# Antibody substitutions against a DUF1488 domain-containing protein

The target was the DUF1488 domain-containing protein from Rouxiella aceris.

Target sequence: MAWGYAGDRASAGTVETGSCRVNQGILFSDLEYCDPDSGAVVFTALADGFQIHCAISLAVMQQRFAATTPEQALALFREHRWDLEEEFEQRIRNQDFNEQGWVYLSSPDK

Starting antibody Fv, numbered sequentially along each chain: VH: EVQLVQSGAEVKKPGASVKVSCKASGYTYEFAVIYWVRQAPGQGLEWIGEIHTYLGTTNFNEKFKSRATLTVDTSTSTAYLELSSLRSEDTAVYYCARRDFDDYWGQGTLVTVSS VL: DIQMTQSPSSLSASVGDRVTITCKASQNIYRYLAWFQQKPGKAPKGLIYSASTLQSGVPSRFSGSGSGTDFTLTISSLQPEDFATYYCQQLDSTPWTFGQGTKVEIK

Predicted complex (target, then binder):
Amino acid sequence: MAWGYAGDRASAGTVETGSCRVNQGILFSDLEYCDPDSGAVVFTALADGFQIHCAISLAVMQQRFAATTPEQALALFREHRWDLEEEFEQRIRNQDFNEQGWVYLSSPDK
Amino acid sequence: EVQLVQSGAEVKKPGASVKVSCKASGYTYEFAVIYWVRQAPGQGLEWIGEIHTYLGTTNFNEKFKSRATLTVDTSTSTAYLELSSLRSEDTAVYYCARRDFDDYWGQGTLVTVSS
Amino acid sequence: DIQMTQSPSSLSASVGDRVTITCKASQNIYRYLAWFQQKPGKAPKGLIYSASTLQSGVPSRFSGSGSGTDFTLTISSLQPEDFATYYCQQLDSTPWTFGQGTKVEIK
């Protein structure tokens, strides 16, 4: 499993001299992909040793960034990665999980 | 050229249902999301929900979720909004829309709910 | 639900004026904000997405800025065809709420 970079960046801002402060940051993998059957960009976080599945629907990528294809949605995710990972870090901290334990923005109702 | 053409105005009584159509021309719906917005007379815009035109998956504003149904007929490139249990406060112009590099909107459908 | 508050509710301006409309979110929405123009009797028209990116075909006199909770739409030199109501919309969390609108009247 390869884990992303975002949690490391968050933890680096809190280190103090002469003491060990453990920042329990959330790490995102750099193995994102777009699922063409669901039209979602899928990626993974590691929070306190637990793997958390994350998804952003094509609907959100189209509304926010004018994405029109799954391939374009993936490219736009990578372009906006730092903002999107910062957002999902907050969603994880707010325990915004669906019934399957995913942080899924905007999970389909059907 | 892309167009979204909506069905004509409707007059309904409270408790009835209405079904508004939104036909696309000049573009494929294969990976498009169609969203629906309404505007009561003299009021602002309110998002109702959205549908993926190929997969048929939907998301709704919770305010409408129990009364609204979104569907797509891919063979006719037509999206539908059905709103049931109509009330006078459902009187509004209903729009379908699609965000792309250009923003595409239907011309609107006035639904009037009166006794 | 995220509340979107626009200011002012209405304004009057002359052709050539610089017009500024603000939109404030009740919580951080990052840069997930769109702006729309609506003329009387017409459907809304998208102007800006991602806070500052112009939709195709939108004149360069329109610009958007901001992040977090405070956002601005600016018309650098108001034209007669800019008479309209302007709406912001947040795209952080469902429901995708709109501001209440700002009516721009040309003297």

All structures and binding effects came from computation rather than measurement.

## Design 1: heavy-chain L to M at position 55

With M in place of L, predicted affinity was essentially unchanged. Heavy-chain L55 had rested against target D37 and S38, while M55 lay against S38 and G39. This target loop appeared to accept either hydrophobic side chain. The starting antibody remained the working design.

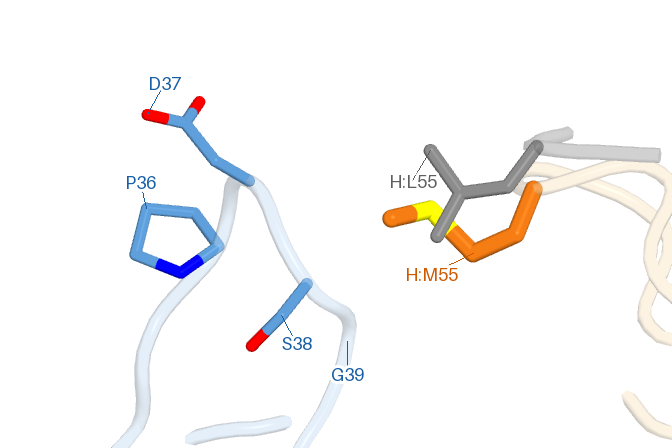
Heavy-chain L to M at position 55, with the old side chain gray, the new one orange and target P36 to G39 blue. These views use one predicted model apiece and draw its polar contacts as dashes; the discussion ignores those that don't recur across predictions.

## Design 2: light-chain L to Y at position 91 and D to Y at position 92

The double tyrosine design was predicted to bind far worse. Light-chain L91 had packed against target Q63 and R64, and light-chain D92 had formed a salt bridge with target R91. Both had hydrogen-bonded to target R64 through their backbones. Adjacent rings may have crowded this site, but no reliable complex emerged, and neither substitution could be blamed alone.

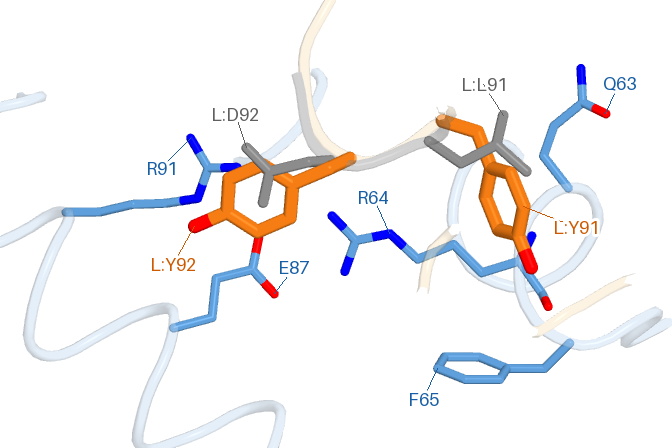
Light-chain L to Y at position 91 and D to Y at position 92, overlaid on the earlier pose near target Q63, R64, E87 and R91.

## Design 3: heavy-chain R to A at position 98 and light-chain L to M at position 91

Predicted affinity was much lower with A and M introduced together. Heavy-chain R98 had only grazed target Q62, whereas light-chain L91 had sat against target Q63 and R64. The antibody could not be placed with confidence. Lost support for the heavy-chain loop and a poorer fit of methionine were both possible causes.

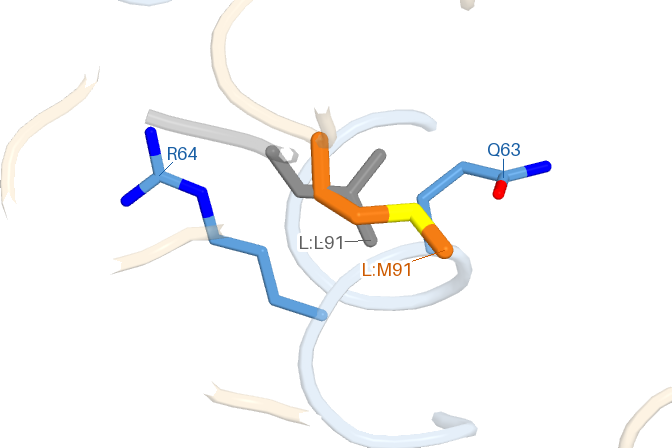
Light-chain L to M at position 91, beside target Q63 and R64.

## Design 4: light-chain W to L at position 96

Replacing this W with L lowered predicted affinity sharply. Light-chain W96 had covered target V60, and the L96 design had no dependable pose. Leucine is also hydrophobic, so the breadth of the indole ring probably mattered.

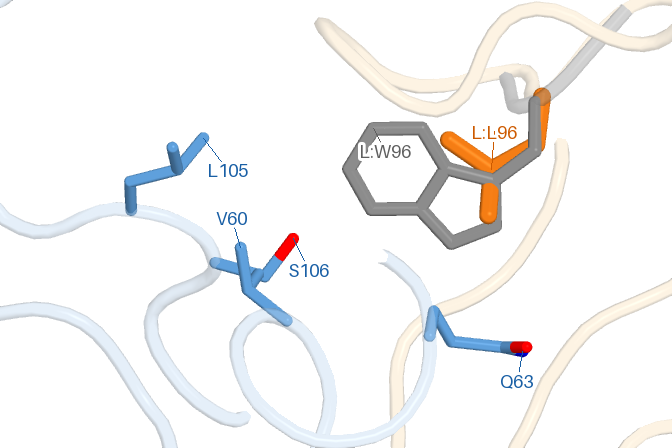
Light-chain W to L at position 96, overlaid on the earlier pose near target V60, Q63, L105 and S106.

## Design 5: light-chain Y to D at position 49

With D at this framework position, the antibody was predicted to bind far worse. Light-chain Y49 had packed against target F65 and A66. The new binding geometry was uncertain, but a short, charged side chain seemed a poor partner for that nonpolar patch.

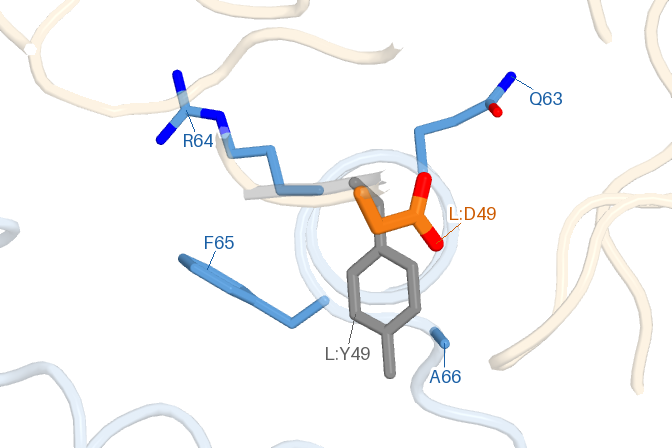
Light-chain Y to D at position 49, overlaid on the earlier pose near target Q63 to A66.

## Design 6: heavy-chain Y to L at position 35 and light-chain D to Y at position 92

This pair was predicted to bind better and became the working design. Heavy-chain L35 touched target Q63, as Y35 had. Light-chain Y92 gave up the salt bridge to target R91, kept the backbone hydrogen bonds to target R64 and R91, and packed against target E87 and R91. It also removed a negative charge from beside E87.

Elsewhere, heavy-chain R99 lost its contacts with target Q63, and light-chain R31 lost its salt bridge to target D83. Added packing and reduced repulsion plausibly outweighed these losses, although neither substitution was tested alone.

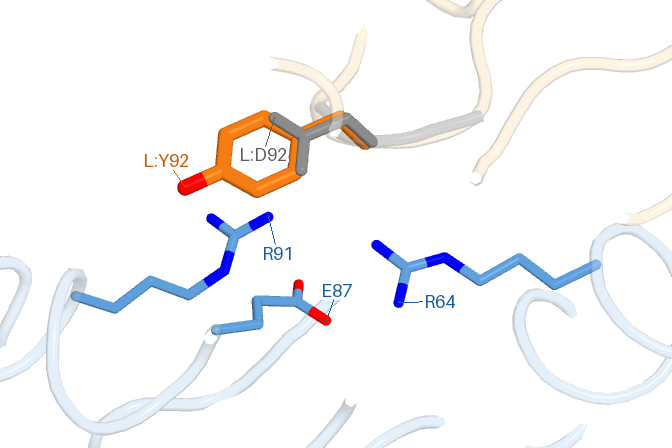
Light-chain D to Y at position 92, with target R64, E87 and R91.

## Design 7: heavy-chain H to W at position 52

Exchanging H for W gave far lower predicted affinity than the new working design. Heavy-chain H52 had made only marginal contact with target L58, and W52 yielded no trustworthy complex. There may have been too little room for the larger ring.

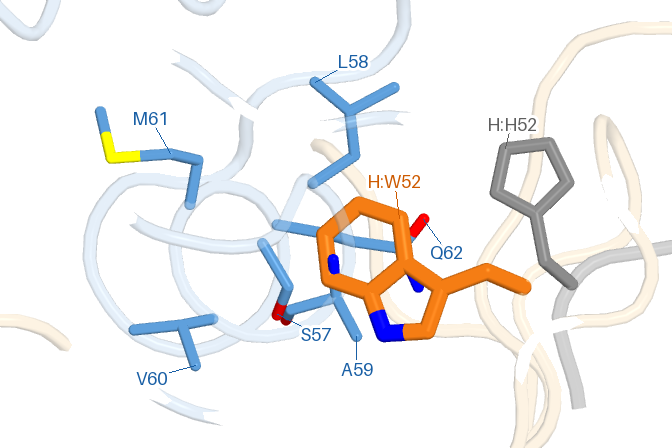
Heavy-chain H to W at position 52, overlaid on the earlier pose near target S57 to Q62.

## Design 8: light-chain Y to H at position 30

The histidine design was predicted to bind worse. Like Y30, light-chain H30 lay against target E86 and E87, and it added a hydrogen bond to target Q90. The contacts alone did not explain the decline. Possibly the smaller, more polar ring covered the helix less effectively.

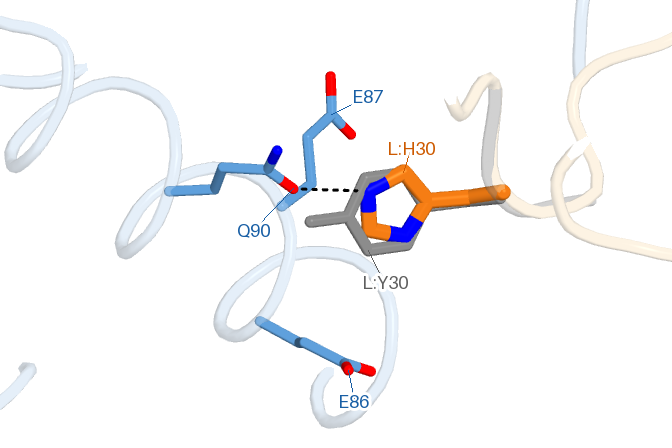
Light-chain Y to H at position 30, with target E86, E87 and Q90.

## Design 9: heavy-chain L to Y at position 35 and light-chain L to N at position 91

Restoring heavy-chain Y35 while introducing light-chain N91 lowered predicted affinity. The antibody adopted a different pose, in which Y35 had no stable target contact. Both leucines had packed against target Q63, and light-chain L91 against target R64 too, but N91 instead hydrogen-bonded to target D30. This suggested that L91 helped anchor the original pose, though its effect was not isolated.

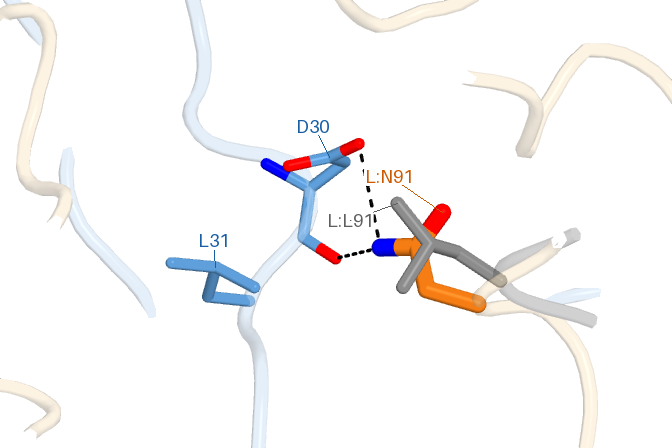
Light-chain L to N at position 91 near target D30 and L31, with the old antibody overlaid on the new pose.

## Design 10: heavy-chain L to G at position 35

With G replacing L, the antibody was predicted to bind much worse. Heavy-chain L35 had touched target Q63, whereas G35 made no lasting contact. Heavy-chain V33, E50 and N59 also lost interactions with target Q62, A59 and S107, respectively. Removing the side chain may have left a cavity or loosened the backbone, unsettling its neighbors.

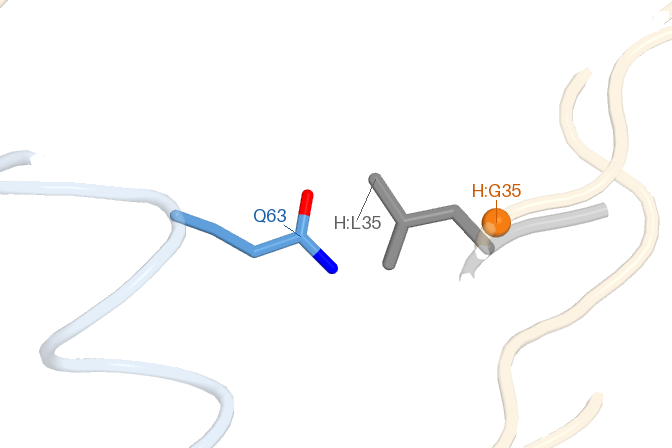
Heavy-chain L to G at position 35, beside target Q63.

## Design 11: light-chain Y to E at position 32

Predicted affinity was far lower when this Y became E. Light-chain Y32 had nestled among target R64, F65, L84 and E87 and hydrogen-bonded to E87. No convincing pose was found with E32, which probably sacrificed that packing while bringing like charges together.

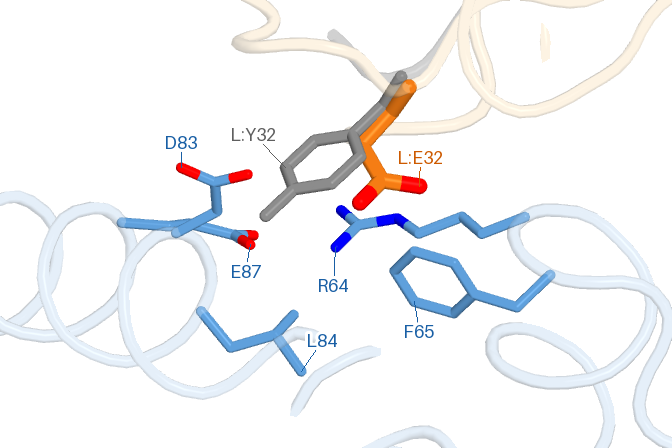
Light-chain Y to E at position 32, overlaid on the earlier pose near target R64, F65, D83, L84 and E87.

## Design 12: heavy-chain N to D at position 59

The aspartate design was predicted to bind worse. Heavy-chain N59 had hydrogen-bonded to the backbone of target S107, but D59 merely brushed target S106. Heavy-chain L35, E50 and F60 also lost contacts, although heavy-chain R99 gained packing against target Q63. A likely cause was that the aspartate side chain, despite its similar shape, could not donate a hydrogen bond.

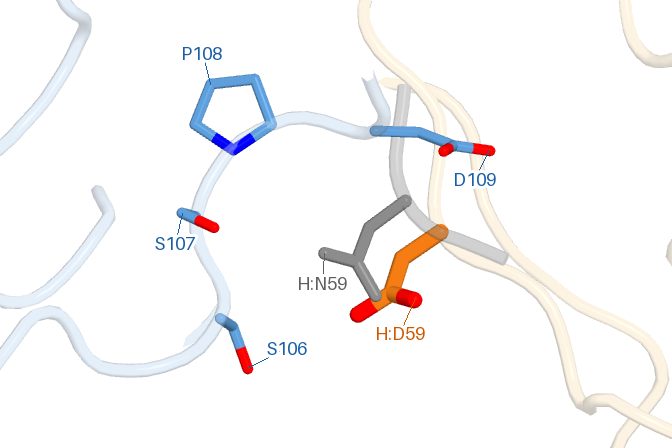
Heavy-chain N to D at position 59, with target S106 to D109.

## Design 13: heavy-chain F to I at position 31

Predicted affinity was higher with I, and the substitution joined the working design. Heavy-chain F31 had scarcely reached target T68. I31 packed against target L58, Q62, A67, T68 and T69, and its backbone hydrogen-bonded to Q62 and T68. Neighboring heavy-chain E30 gained packing against target T69 and P70.

The smaller, branched side chain apparently let the loop settle closer. That seemed to outweigh the loss of backbone hydrogen bonds from heavy-chain V33 and R99 to target Q62, and of packing between heavy-chain E50 and target A59.

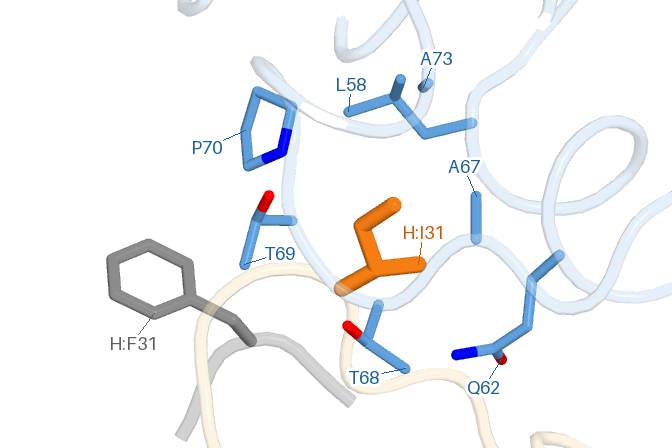
Heavy-chain F to I at position 31, with target L58, Q62 and A67 to P70.

## Design 14: light-chain Y to F at position 30

With F replacing Y, the antibody was predicted to bind better and became the working design. Light-chain F30 kept the same packing against target E86 and E87, so no new contact accounted for the gain. Together with the histidine result, this suggested a preference for a nonpolar ring, perhaps lying along the carbon portions of the glutamates.

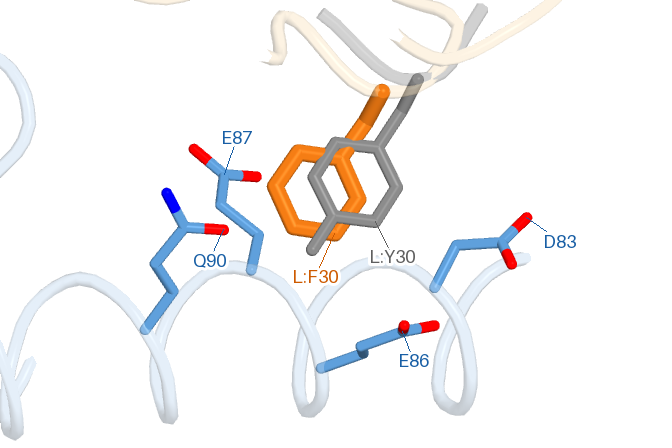
Light-chain Y to F at position 30, with target D83, E86, E87 and Q90.

## Design 15: heavy-chain E to Y at position 30 and light-chain W to R at position 96

Together, these substitutions made predicted affinity much lower. Heavy-chain E30 had engaged target T68 to P70, despite the like charge of target E71 nearby, and light-chain W96 had covered target V60. The new pose was unresolved. Losing the indole was a plausible cause given design 4, but heavy-chain Y30 could also have contributed.

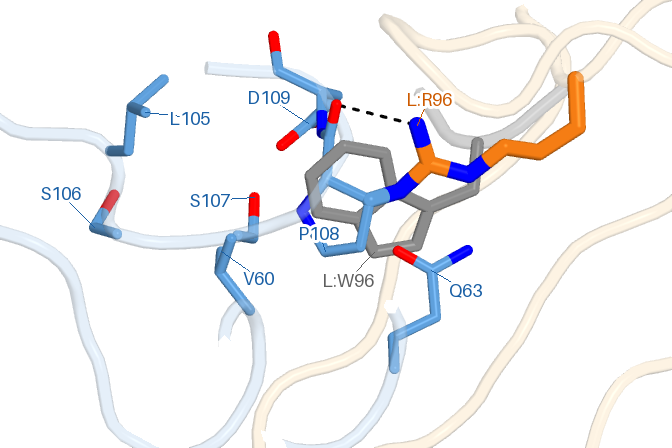
Light-chain W to R at position 96, with target V60, Q63 and L105 to D109.

## Design 16: heavy-chain I to T at position 34

The threonine design was predicted to bind about as well as the working design and was not kept. Neither heavy-chain I34 nor T34 made a persistent target contact, which probably explained the indifference.

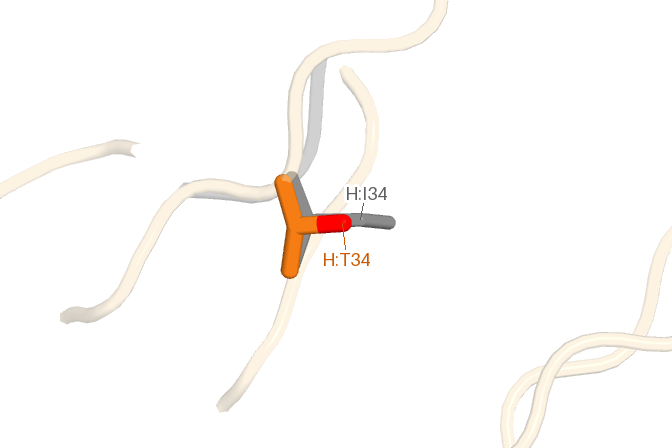
Heavy-chain I to T at position 34, with no target residue close enough to draw.

## Design 17: heavy-chain E to T at position 30 and T to K at position 58

This combination was predicted to bind worse. Heavy-chain K58 preserved the backbone hydrogen bond to target D109, but heavy-chain T30 lost the hold of E30 on target T68 to P70. Nearby contacts shifted: heavy-chain Y29 left target T68, and heavy-chain I31 lost its hydrogen bond to target Q62. New contacts from heavy-chain I31, R99 and D100 apparently did not compensate. The pattern pointed toward position 30 without separating the substitutions.

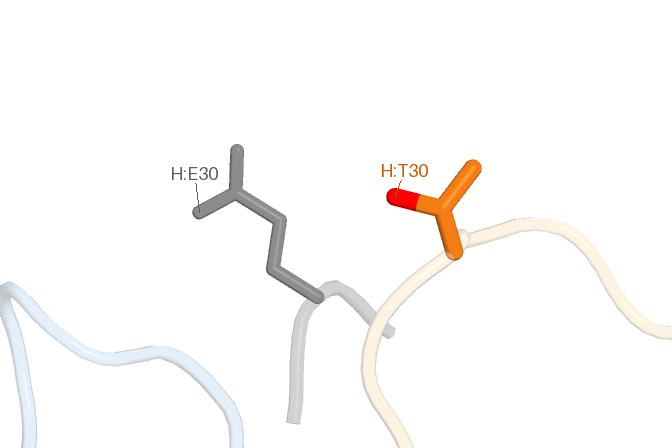
Heavy-chain E to T at position 30, with the old antibody overlaid on the new pose and no target residue close enough to draw.

## Design 18: heavy-chain D to Y at position 100

Predicted affinity stayed about level when D became Y, and the working design was retained. Both side chains packed against target Q62, while heavy-chain L35 lost contact with target Q63. The larger ring seemed to offer no net benefit.

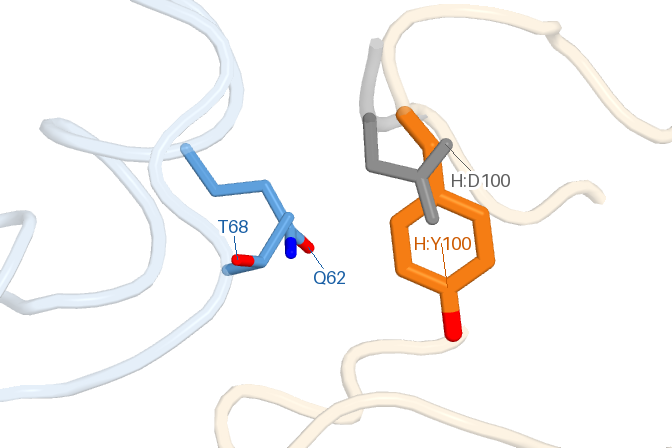
Heavy-chain D to Y at position 100, with target Q62 and T68.

## The final design and what the predictions favored

Design 14 was the best overall and was predicted to bind far better than the start, with a confidently modelled interface. It carried heavy-chain F to I at position 31 and Y to L at position 35, plus light-chain Y to F at position 30 and D to Y at position 92.

Final sequence: VH: EVQLVQSGAEVKKPGASVKVSCKASGYTYEIAVILWVRQAPGQGLEWIGEIHTYLGTTNFNEKFKSRATLTVDTSTSTAYLELSSLRSEDTAVYYCARRDFDDYWGQGTLVTVSS VL: DIQMTQSPSSLSASVGDRVTITCKASQNIFRYLAWFQQKPGKAPKGLIYSASTLQSGVPSRFSGSGSGTDFTLTISSLQPEDFATYYCQQLYSTPWTFGQGTKVEIK

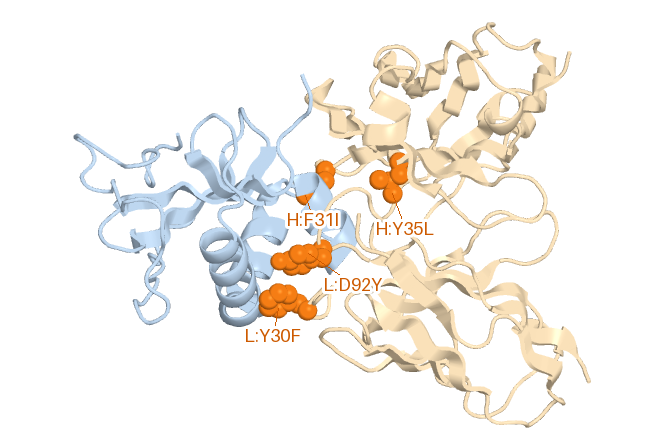
The final complex, with the target pale blue, the antibody pale orange and the side chains that differ from the start as orange spheres.

In the light chain, the predictions favored aromatic and hydrophobic packing, even against charged target residues. F30, Y32 and Y92 gathered around target E87, with Y32 also supplying a hydrogen bond. Light-chain L91 fitted against target Q63 and R64, light-chain Y49 against target F65 and A66, and light-chain W96 against target V60.

In the heavy chain, they favored a branched hydrophobic I31, with E30 beside it, against the target loop around T68. They also favored a substantial side chain such as L35 beside target Q63, and an amide at position 59 for the backbone of target S107. Heavy-chain positions 34, 55 and 100 tolerated the substitutions tried.

The predictions disfavored acidic residues at light-chain positions 32 and 49 or heavy-chain position 59, glycine at heavy-chain position 35, and tryptophan at heavy-chain position 52. Every design that replaced light-chain L91 or W96 also had lower predicted affinity, although only W96 was tested alone.